Client: The target is Endoribonuclease L-PSP, with the sequence MERTAVNPWDWSIKLGYNQAETIGGTTRQVVCAGQTAMDEEGNPQHPGDMRAQISLALDNLEAVLKAAEMDLSNVIKLGVYATDVDEALKNFDLMGMRFGQHQVAPPMTLLGVTRLAIPGLLFEIEATAAA

The starting minibinder is DLEEIREEFREALEEELEELRESGEEDGLEFLVGFTASINRIFRELLEDNDLSEEEKREFLEAAEEISDEFQQEIRRNYIYEDEDGRLYIRPQQ

In silico complex, binder last:
């Protein structure tokens, strides 16, 4: 898989994401459901704790990708949804380091939402990945 | 080598926190978001500047998350406060 960052301007790079990426030479894609701070039995965890929920949501995303024989380096697009965008942004060092470990900065959309589907959840991340 | 990179990360964050405080930023959200951008930049620079194995990268990530947690807690306790409307402000230094 070839991936090339496309940034007509550079302000998002310091925030940890590229404006776009061209992707070529892929053999398969994995389209992930949104990941949240759910345990293996589907019970929400860490009520009121955005930082812990981001951490667990990322753990769950990595577990889903691992089951598809991929990791965060394969992520080509992120959708991120938070009930409190400011609180999520204050904890985005976790996002930046997880993807930074793989030296990738996939394009990202972050949106605030009134609520997530399951009461108590604050943060949701969905990924498209390729190899 | 990994121990040295951990200390470089901590020292760089201490310097960055002081620079942000000296910048005169008064908006608590922008202060904290600016610091997270600095964490991300410094973390990536250290990974790029050092030839770490995959296992060493995982170990550095774990250490960096612990160190970042410490700074996040310190900033939230000692550097910023929240008003009744949820807005964040920088605490006066004196």
């Amino acid at each position: 898989m070839e991936r090339t960052a496309v940034n007509p301007w550079d302000w998002s790079i310091k925030l940890g994401y590229n404006q776009a990426e061209t992707i070529g030479g892929t053999t398969r894609q994995v389209v992930c459901a949104g990941q949240t701070a759910m345990d293996e039995e589907g019970n929400p965890q860490h009520p009121g704790d955005m930082r812990a929920q981001i951490s667990l949501a990322l753990d769950n995303l990595e577990a889903v990708l691992k089951a598809a024989e991929m990791d965060l380096s394969n992520v080509i697009k992120l959708g991120v949804y938070a009930t409190d965008v400011d609180e999520a942004l204050k904890n985005f060092d976790l996002m930046g380091m997880r993807f930074g470990q793989h030296q990738v900065a996939p394009p990202m959309t972050l949106l605030g939402v009134t609520r997530l589907a399951i009461p108590g959840l604050l943060f949701e991340i969905e990924a498209t990945a390729a190899a | 080598d990994l121990e040295e990179i951990r200390e470089e990360f901590r020292e760089a964050l201490e310097e960055e926190l002081e620079e942000l405080r000296e910048s005169g930023e008064e908006d608590g959200l922008e202060f904290l978001v600016g610091f997270t951008a600095s964490i991300n930049r410094i973390f990536r620079e250290l990974l790029e500047d050092n030839d770490l194995s995959e296992e060493e990268k995982r170990e550095f990530l774990e250490a960096a998350e612990e160190i970042s947690d410490e700074f996040q807690q310190e900033i939230r306790r000692n550097y910023i406060y929240e008003d009744e409307d949820g807005r964040l402000y920088i605490r006066p230094q004196q």

Consultant: All structures and binding outcomes here are computed predictions, not measurements.

Client: The first candidate makes the replacements L32K and F43W in the binder's second helix. How does it fare?

Consultant: Predicted affinity decreases sharply. K32 hydrogen-bonds to the backbone of target K90, but puts one positive charge near another. W43 keeps the phenylalanine's contacts with target M97 and Q101 and adds G100. Binder V33 loses target L89, so the larger side chains may disturb the fit.

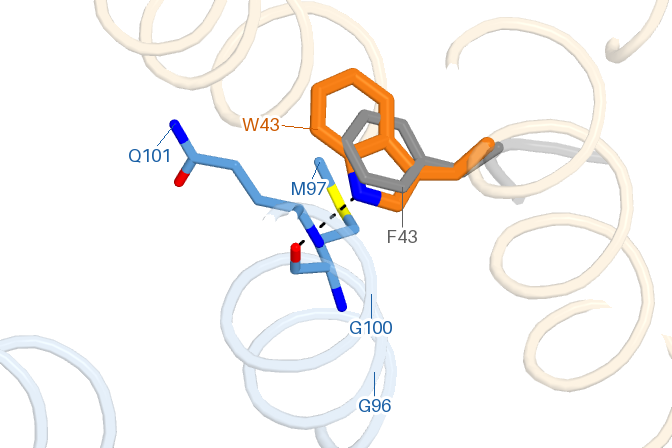
F43W beside target G96, M97, G100 and Q101, with the old side chain gray, the new one orange and target residues blue. In every panel, a dashed line is a polar contact in that particular model; the text goes by what most predictions agree on, which may be fewer bonds.

Client: What about R58E with A64E, in the third helix?

Consultant: This is a far poorer predicted binder. Both original residues only graze the target. E58 loses touch, and although E64 hydrogen-bonds to target Q101, the binder shifts, giving up contacts with target D86 and L89.

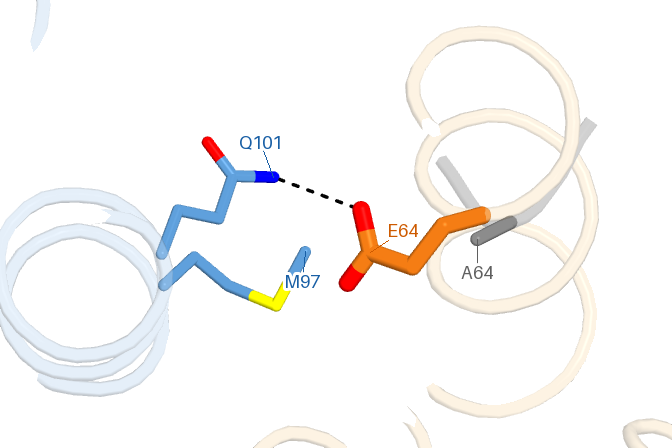
A64E near target M97 and Q101, with the old binder overlaid on the new pose.

Client: And L47D with Q72H?

Consultant: The pair is computed to be unfavorable. L47 rests against target Q101, whereas the short, charged aspartate finds no lasting partner. H72 hydrogen-bonds to target R51 and D93 but lacks the glutamine's bond to the K90 backbone. Either loss could matter.

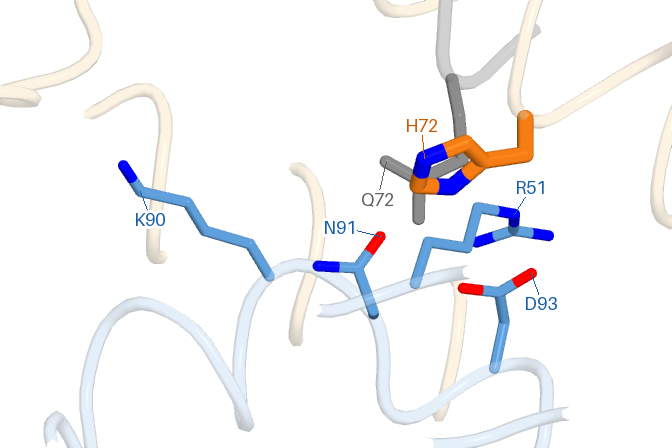
Q72H among target R51, K90, N91 and D93.

Client: What happens with L32M and A64D?

Consultant: Predicted affinity drops. Methionine lies against target K90 just as leucine does, while D64 loses alanine's faint contact with target M97. These small differences leave the result largely unexplained.

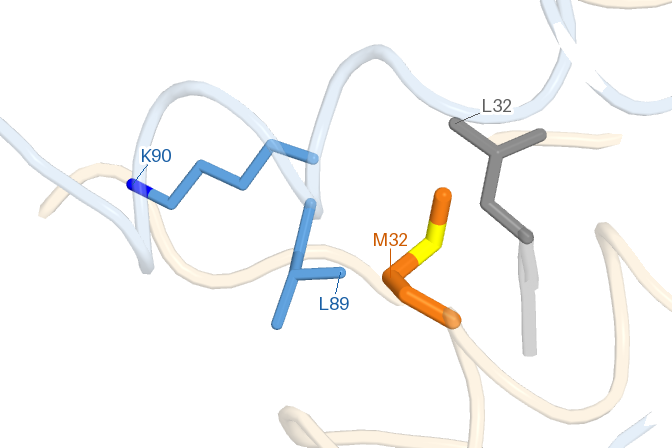
L32M by target L89 and K90, with the old binder overlaid on the new pose.

Client: How about F43I and D69W?

Consultant: They are computed to be strongly unfavorable. I43 keeps target M97 but no longer reaches Q101. W69 leans on target R51, sacrificing the aspartate's salt bridge. Binder R44 also loses its hold on target G100 and V104.

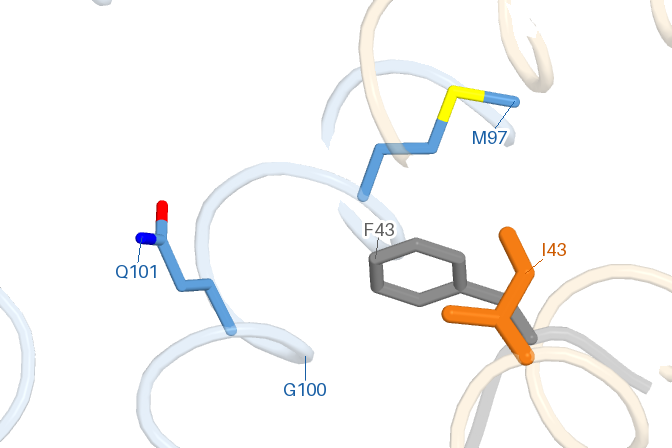
F43I opposite target M97, G100 and Q101.

Client: And L29N with F43M?

Consultant: Predicted affinity falls steeply. N29 stays against target D86 and trades leucine's nonpolar contact with K90 for a hydrogen bond. M43 touches target G96 and M97 but misses Q101. Phenylalanine's flat ring may suit this patch better, though no candidate so far changes it alone.

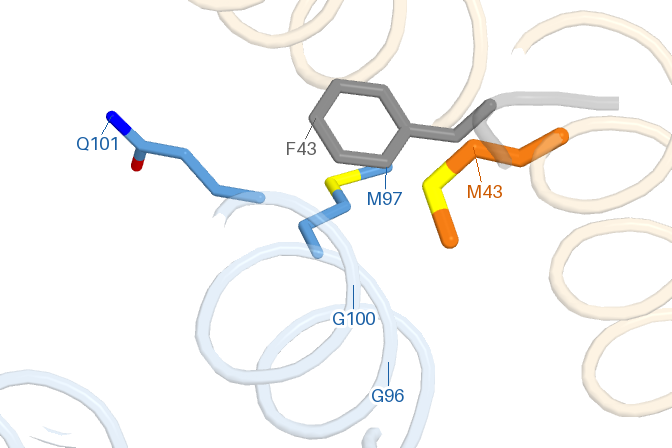
F43M alongside target G96, M97, G100 and Q101.

Client: What do A64I and E65Q do?

Consultant: They make a much poorer predicted binder, with no reliable placement on the target. The replacements add bulk near target M97 and remove the charge that pairs with target R98, but their new contacts cannot be read.

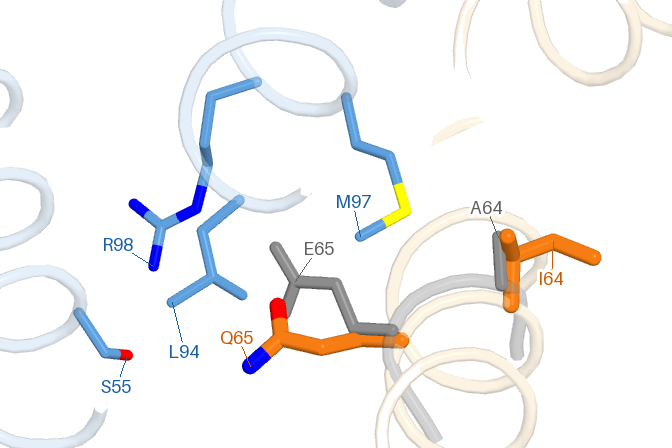
E65Q and A64I with target S55, L94, M97 and R98.

Client: And E65D alone?

Consultant: Predicted affinity decreases. Glutamate lies against target L94 and forms a salt bridge with R98. Aspartate, one carbon shorter, leaves both and pairs with target R51. Keeping the charge is evidently not enough.

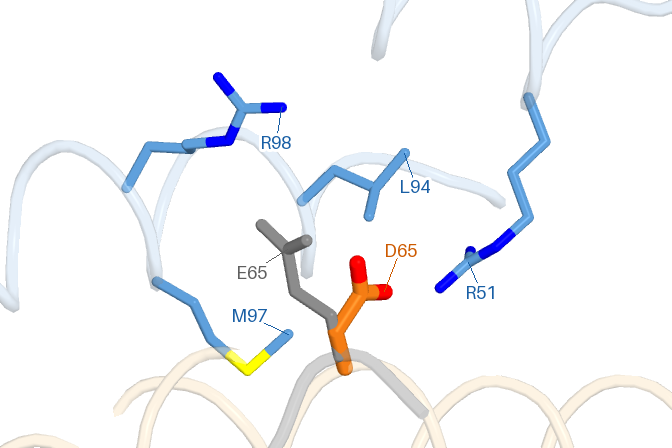
E65D amid target R51, L94, M97 and R98.

Client: What about L32A alone?

Consultant: Predicted affinity increases, and this candidate becomes the incumbent. Alanine still touches target K90, and binder T36 now reaches that lysine too. A smaller side chain may let the helix settle more snugly, consistent with the poorer predictions for candidates carrying lysine or methionine here.

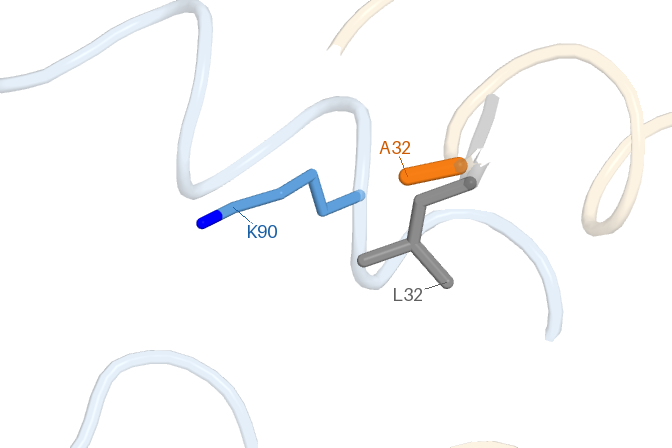
L32A next to target K90.

Client: On that incumbent, how do V33T and F43I fare?

Consultant: They are computed to be highly unfavorable, and the binder's position becomes uncertain. Threonine introduces a hydroxyl where valine meets the nonpolar target L89, while isoleucine removes the ring spanning target M97, G100 and Q101. Neither can be singled out.

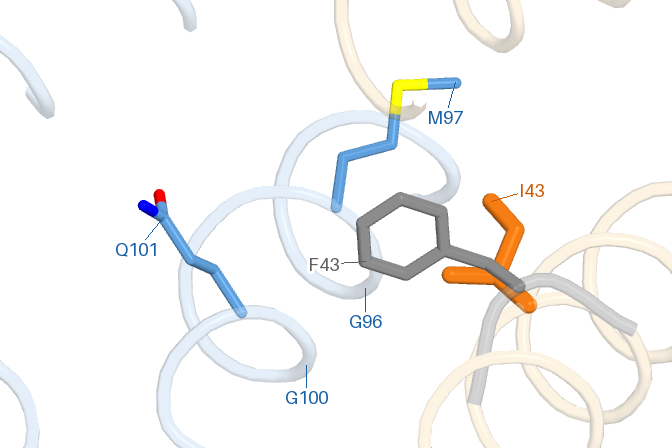
F43I with target G96, M97, G100 and Q101.

Client: And T36S with L47V?

Consultant: This is a better predicted binder, so both are carried forward. T36 rests against target K90 and D93; serine, lacking its methyl group, hydrogen-bonds to the D93 side chain and the backbone of K90, F92 and D93. At position 47, contact moves from target Q101 to Q103, which binder K57 now also hydrogen-bonds to. Trimming either side chain might ease the fit.

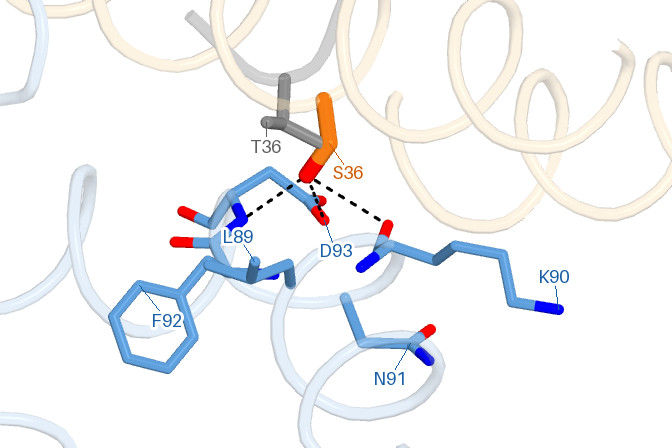
T36S beside target L89, K90, N91, F92 and D93.

Client: What comes of A37F and N40G?

Consultant: Predicted affinity rises, giving a new incumbent. A37 has no consistent partner, but phenylalanine reaches the hydrophobic patch of target L15, L89 and F92. G40 only brushes target G96 and M97, where asparagine sits against G96. Binder S36 switches its backbone partner to target L89, and K57 engages target Q101. Burying the ring is a plausible explanation, though glycine may contribute.

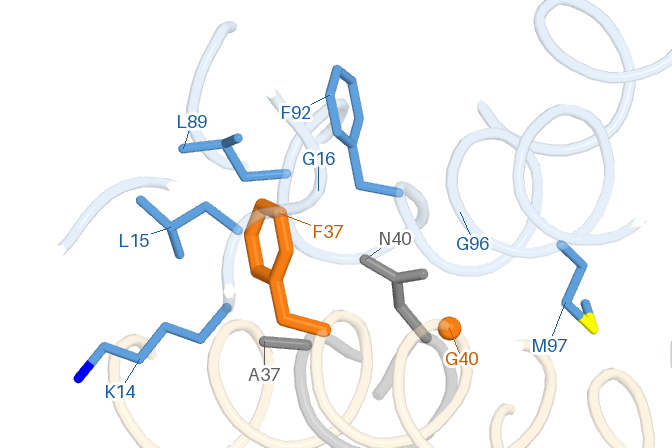
N40G and A37F with target K14, L15, G16, L89, F92, G96 and M97.

Client: How about A64T and R76N?

Consultant: Predicted affinity decreases greatly, and no dependable binding arrangement emerges. Threonine enlarges the side chain near target M97, and asparagine cannot reproduce arginine's salt bridge with target E87. The cause remains unresolved.

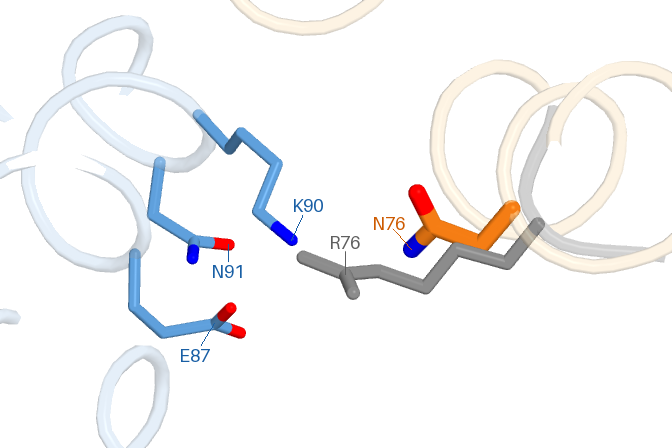
R76N near target E87, K90 and N91, with the variant overlaid on the earlier design's pose.

Client: And E65L?

Consultant: Predicted affinity is essentially unchanged, so the incumbent stays. Leucine forfeits the salt bridge with target R98 and only skims L94 and M97. That bridge appears dispensable here, so aspartate's earlier penalty may reflect its short, charged side chain or the different background.

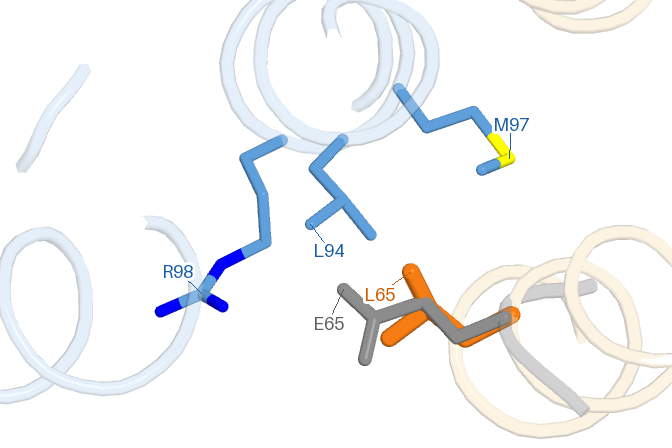
E65L facing target L94, M97 and R98.

Client: What if R44F accompanies E65L?

Consultant: The pair is computed to be neutral and is not kept. F44 loses arginine's hydrogen bond to the target V104 backbone, but retains G100, touches Q103 and bonds to it through its own backbone. L65 rests on target M97. Since E65L alone is neutral, the ring seems an even trade.

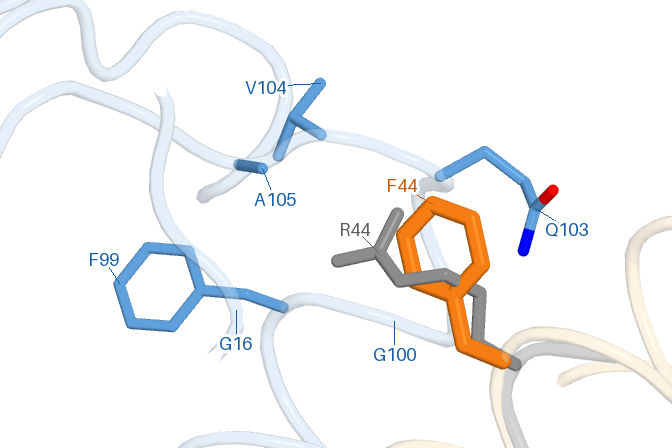
R44F among target G16, F99, G100, Q103, V104 and A105.

Client: And G40S with R44I?

Consultant: Predicted affinity holds level, leaving the incumbent in place. Serine makes fuller contact with target G96 than glycine does. Isoleucine keeps target G100 without the bond to V104, again suggesting that bond is optional.

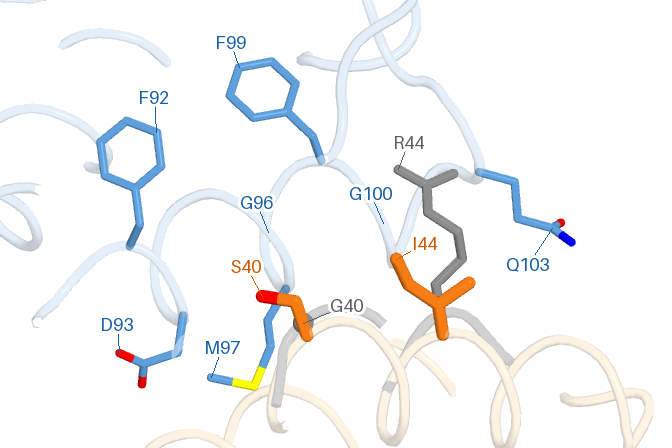
R44I and G40S with target F92, D93, G96, M97, F99, G100 and Q103.

Client: What about R58D and R76E?

Consultant: This is a comparable predicted binder and is not adopted. D58 turns a glancing contact with target Q101 into a hydrogen bond. E76 loses the salt bridge with target E87, but also removes a positive charge near target K90. These effects may cancel.

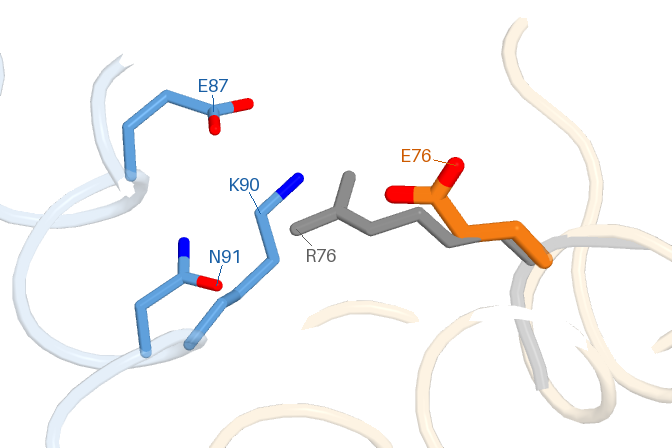
R76E by target E87, K90 and N91.

Client: And F37L with V47F?

Consultant: The combination is computed to be unfavorable. L37 keeps target L15 and F92 but loses L89. F47 meets target Q101 instead of Q103, and binder K57 loses its hold on Q101. Poorer coverage at 37 or crowding at 47 could be responsible.

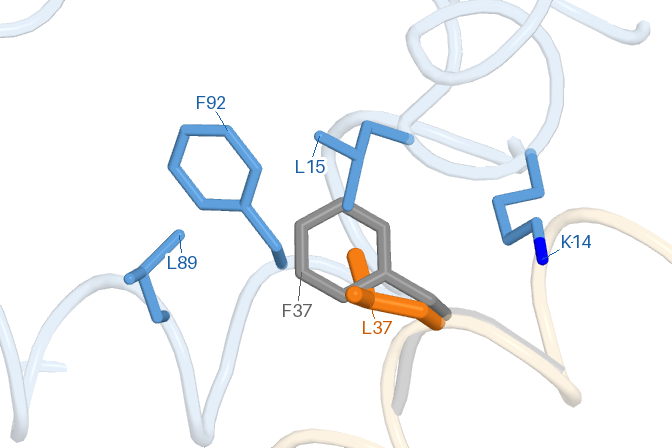
F37L against target K14, L15, L89 and F92.

Client: Which design comes out best overall?

Consultant: The one carrying L32A, T36S, A37F, N40G and L47V. It is a far better predicted binder than the start, with a confidently modelled interface. Its sequence is DLEEIREEFREALEEELEELRESGEEDGLEFAVGFSFSIGRIFRELVEDNDLSEEEKREFLEAAEEISDEFQQEIRRNYIYEDEDGRLYIRPQQ

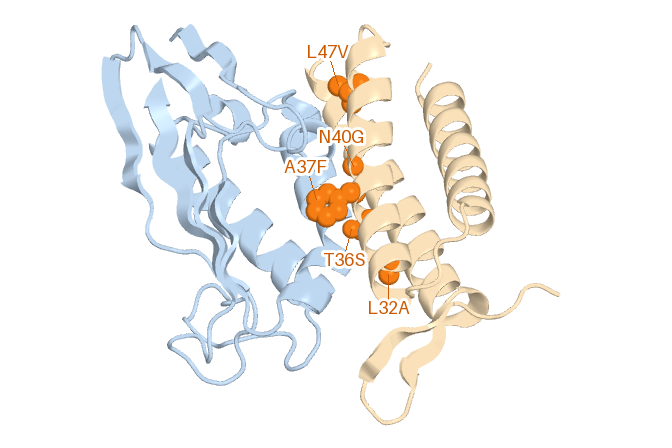
The final complex, with the target pale blue, the binder pale orange and side chains that differ from the start as orange spheres.

Client: What does this target want from a binder?

Consultant: The predictions favor a second helix combining small side chains with well-placed aromatic rings. That means alanine at 32 and serine at 36 near target K90, glycine or serine at 40 by G96, and valine at 47 by Q103. F37 covers target L15, L89 and F92, while F43 spans M97, G100 and Q101. Binder L29 and V33 add nonpolar contact around target L89 and K90.

On the third helix, the favored designs keep D69 paired with target R51 and Q72 hydrogen-bonded to K90 and D93. Binder positions 44 and 65 tolerate hydrophobic residues, and 76 can lose its salt bridge, at least alongside R58D.

The predictions argue against long side chains at 32, aspartate at 65, replacing F43 and enlarging A64. Apart from L32A and the single changes at 65, most of this evidence comes from paired replacements, so individual preferences remain inferences.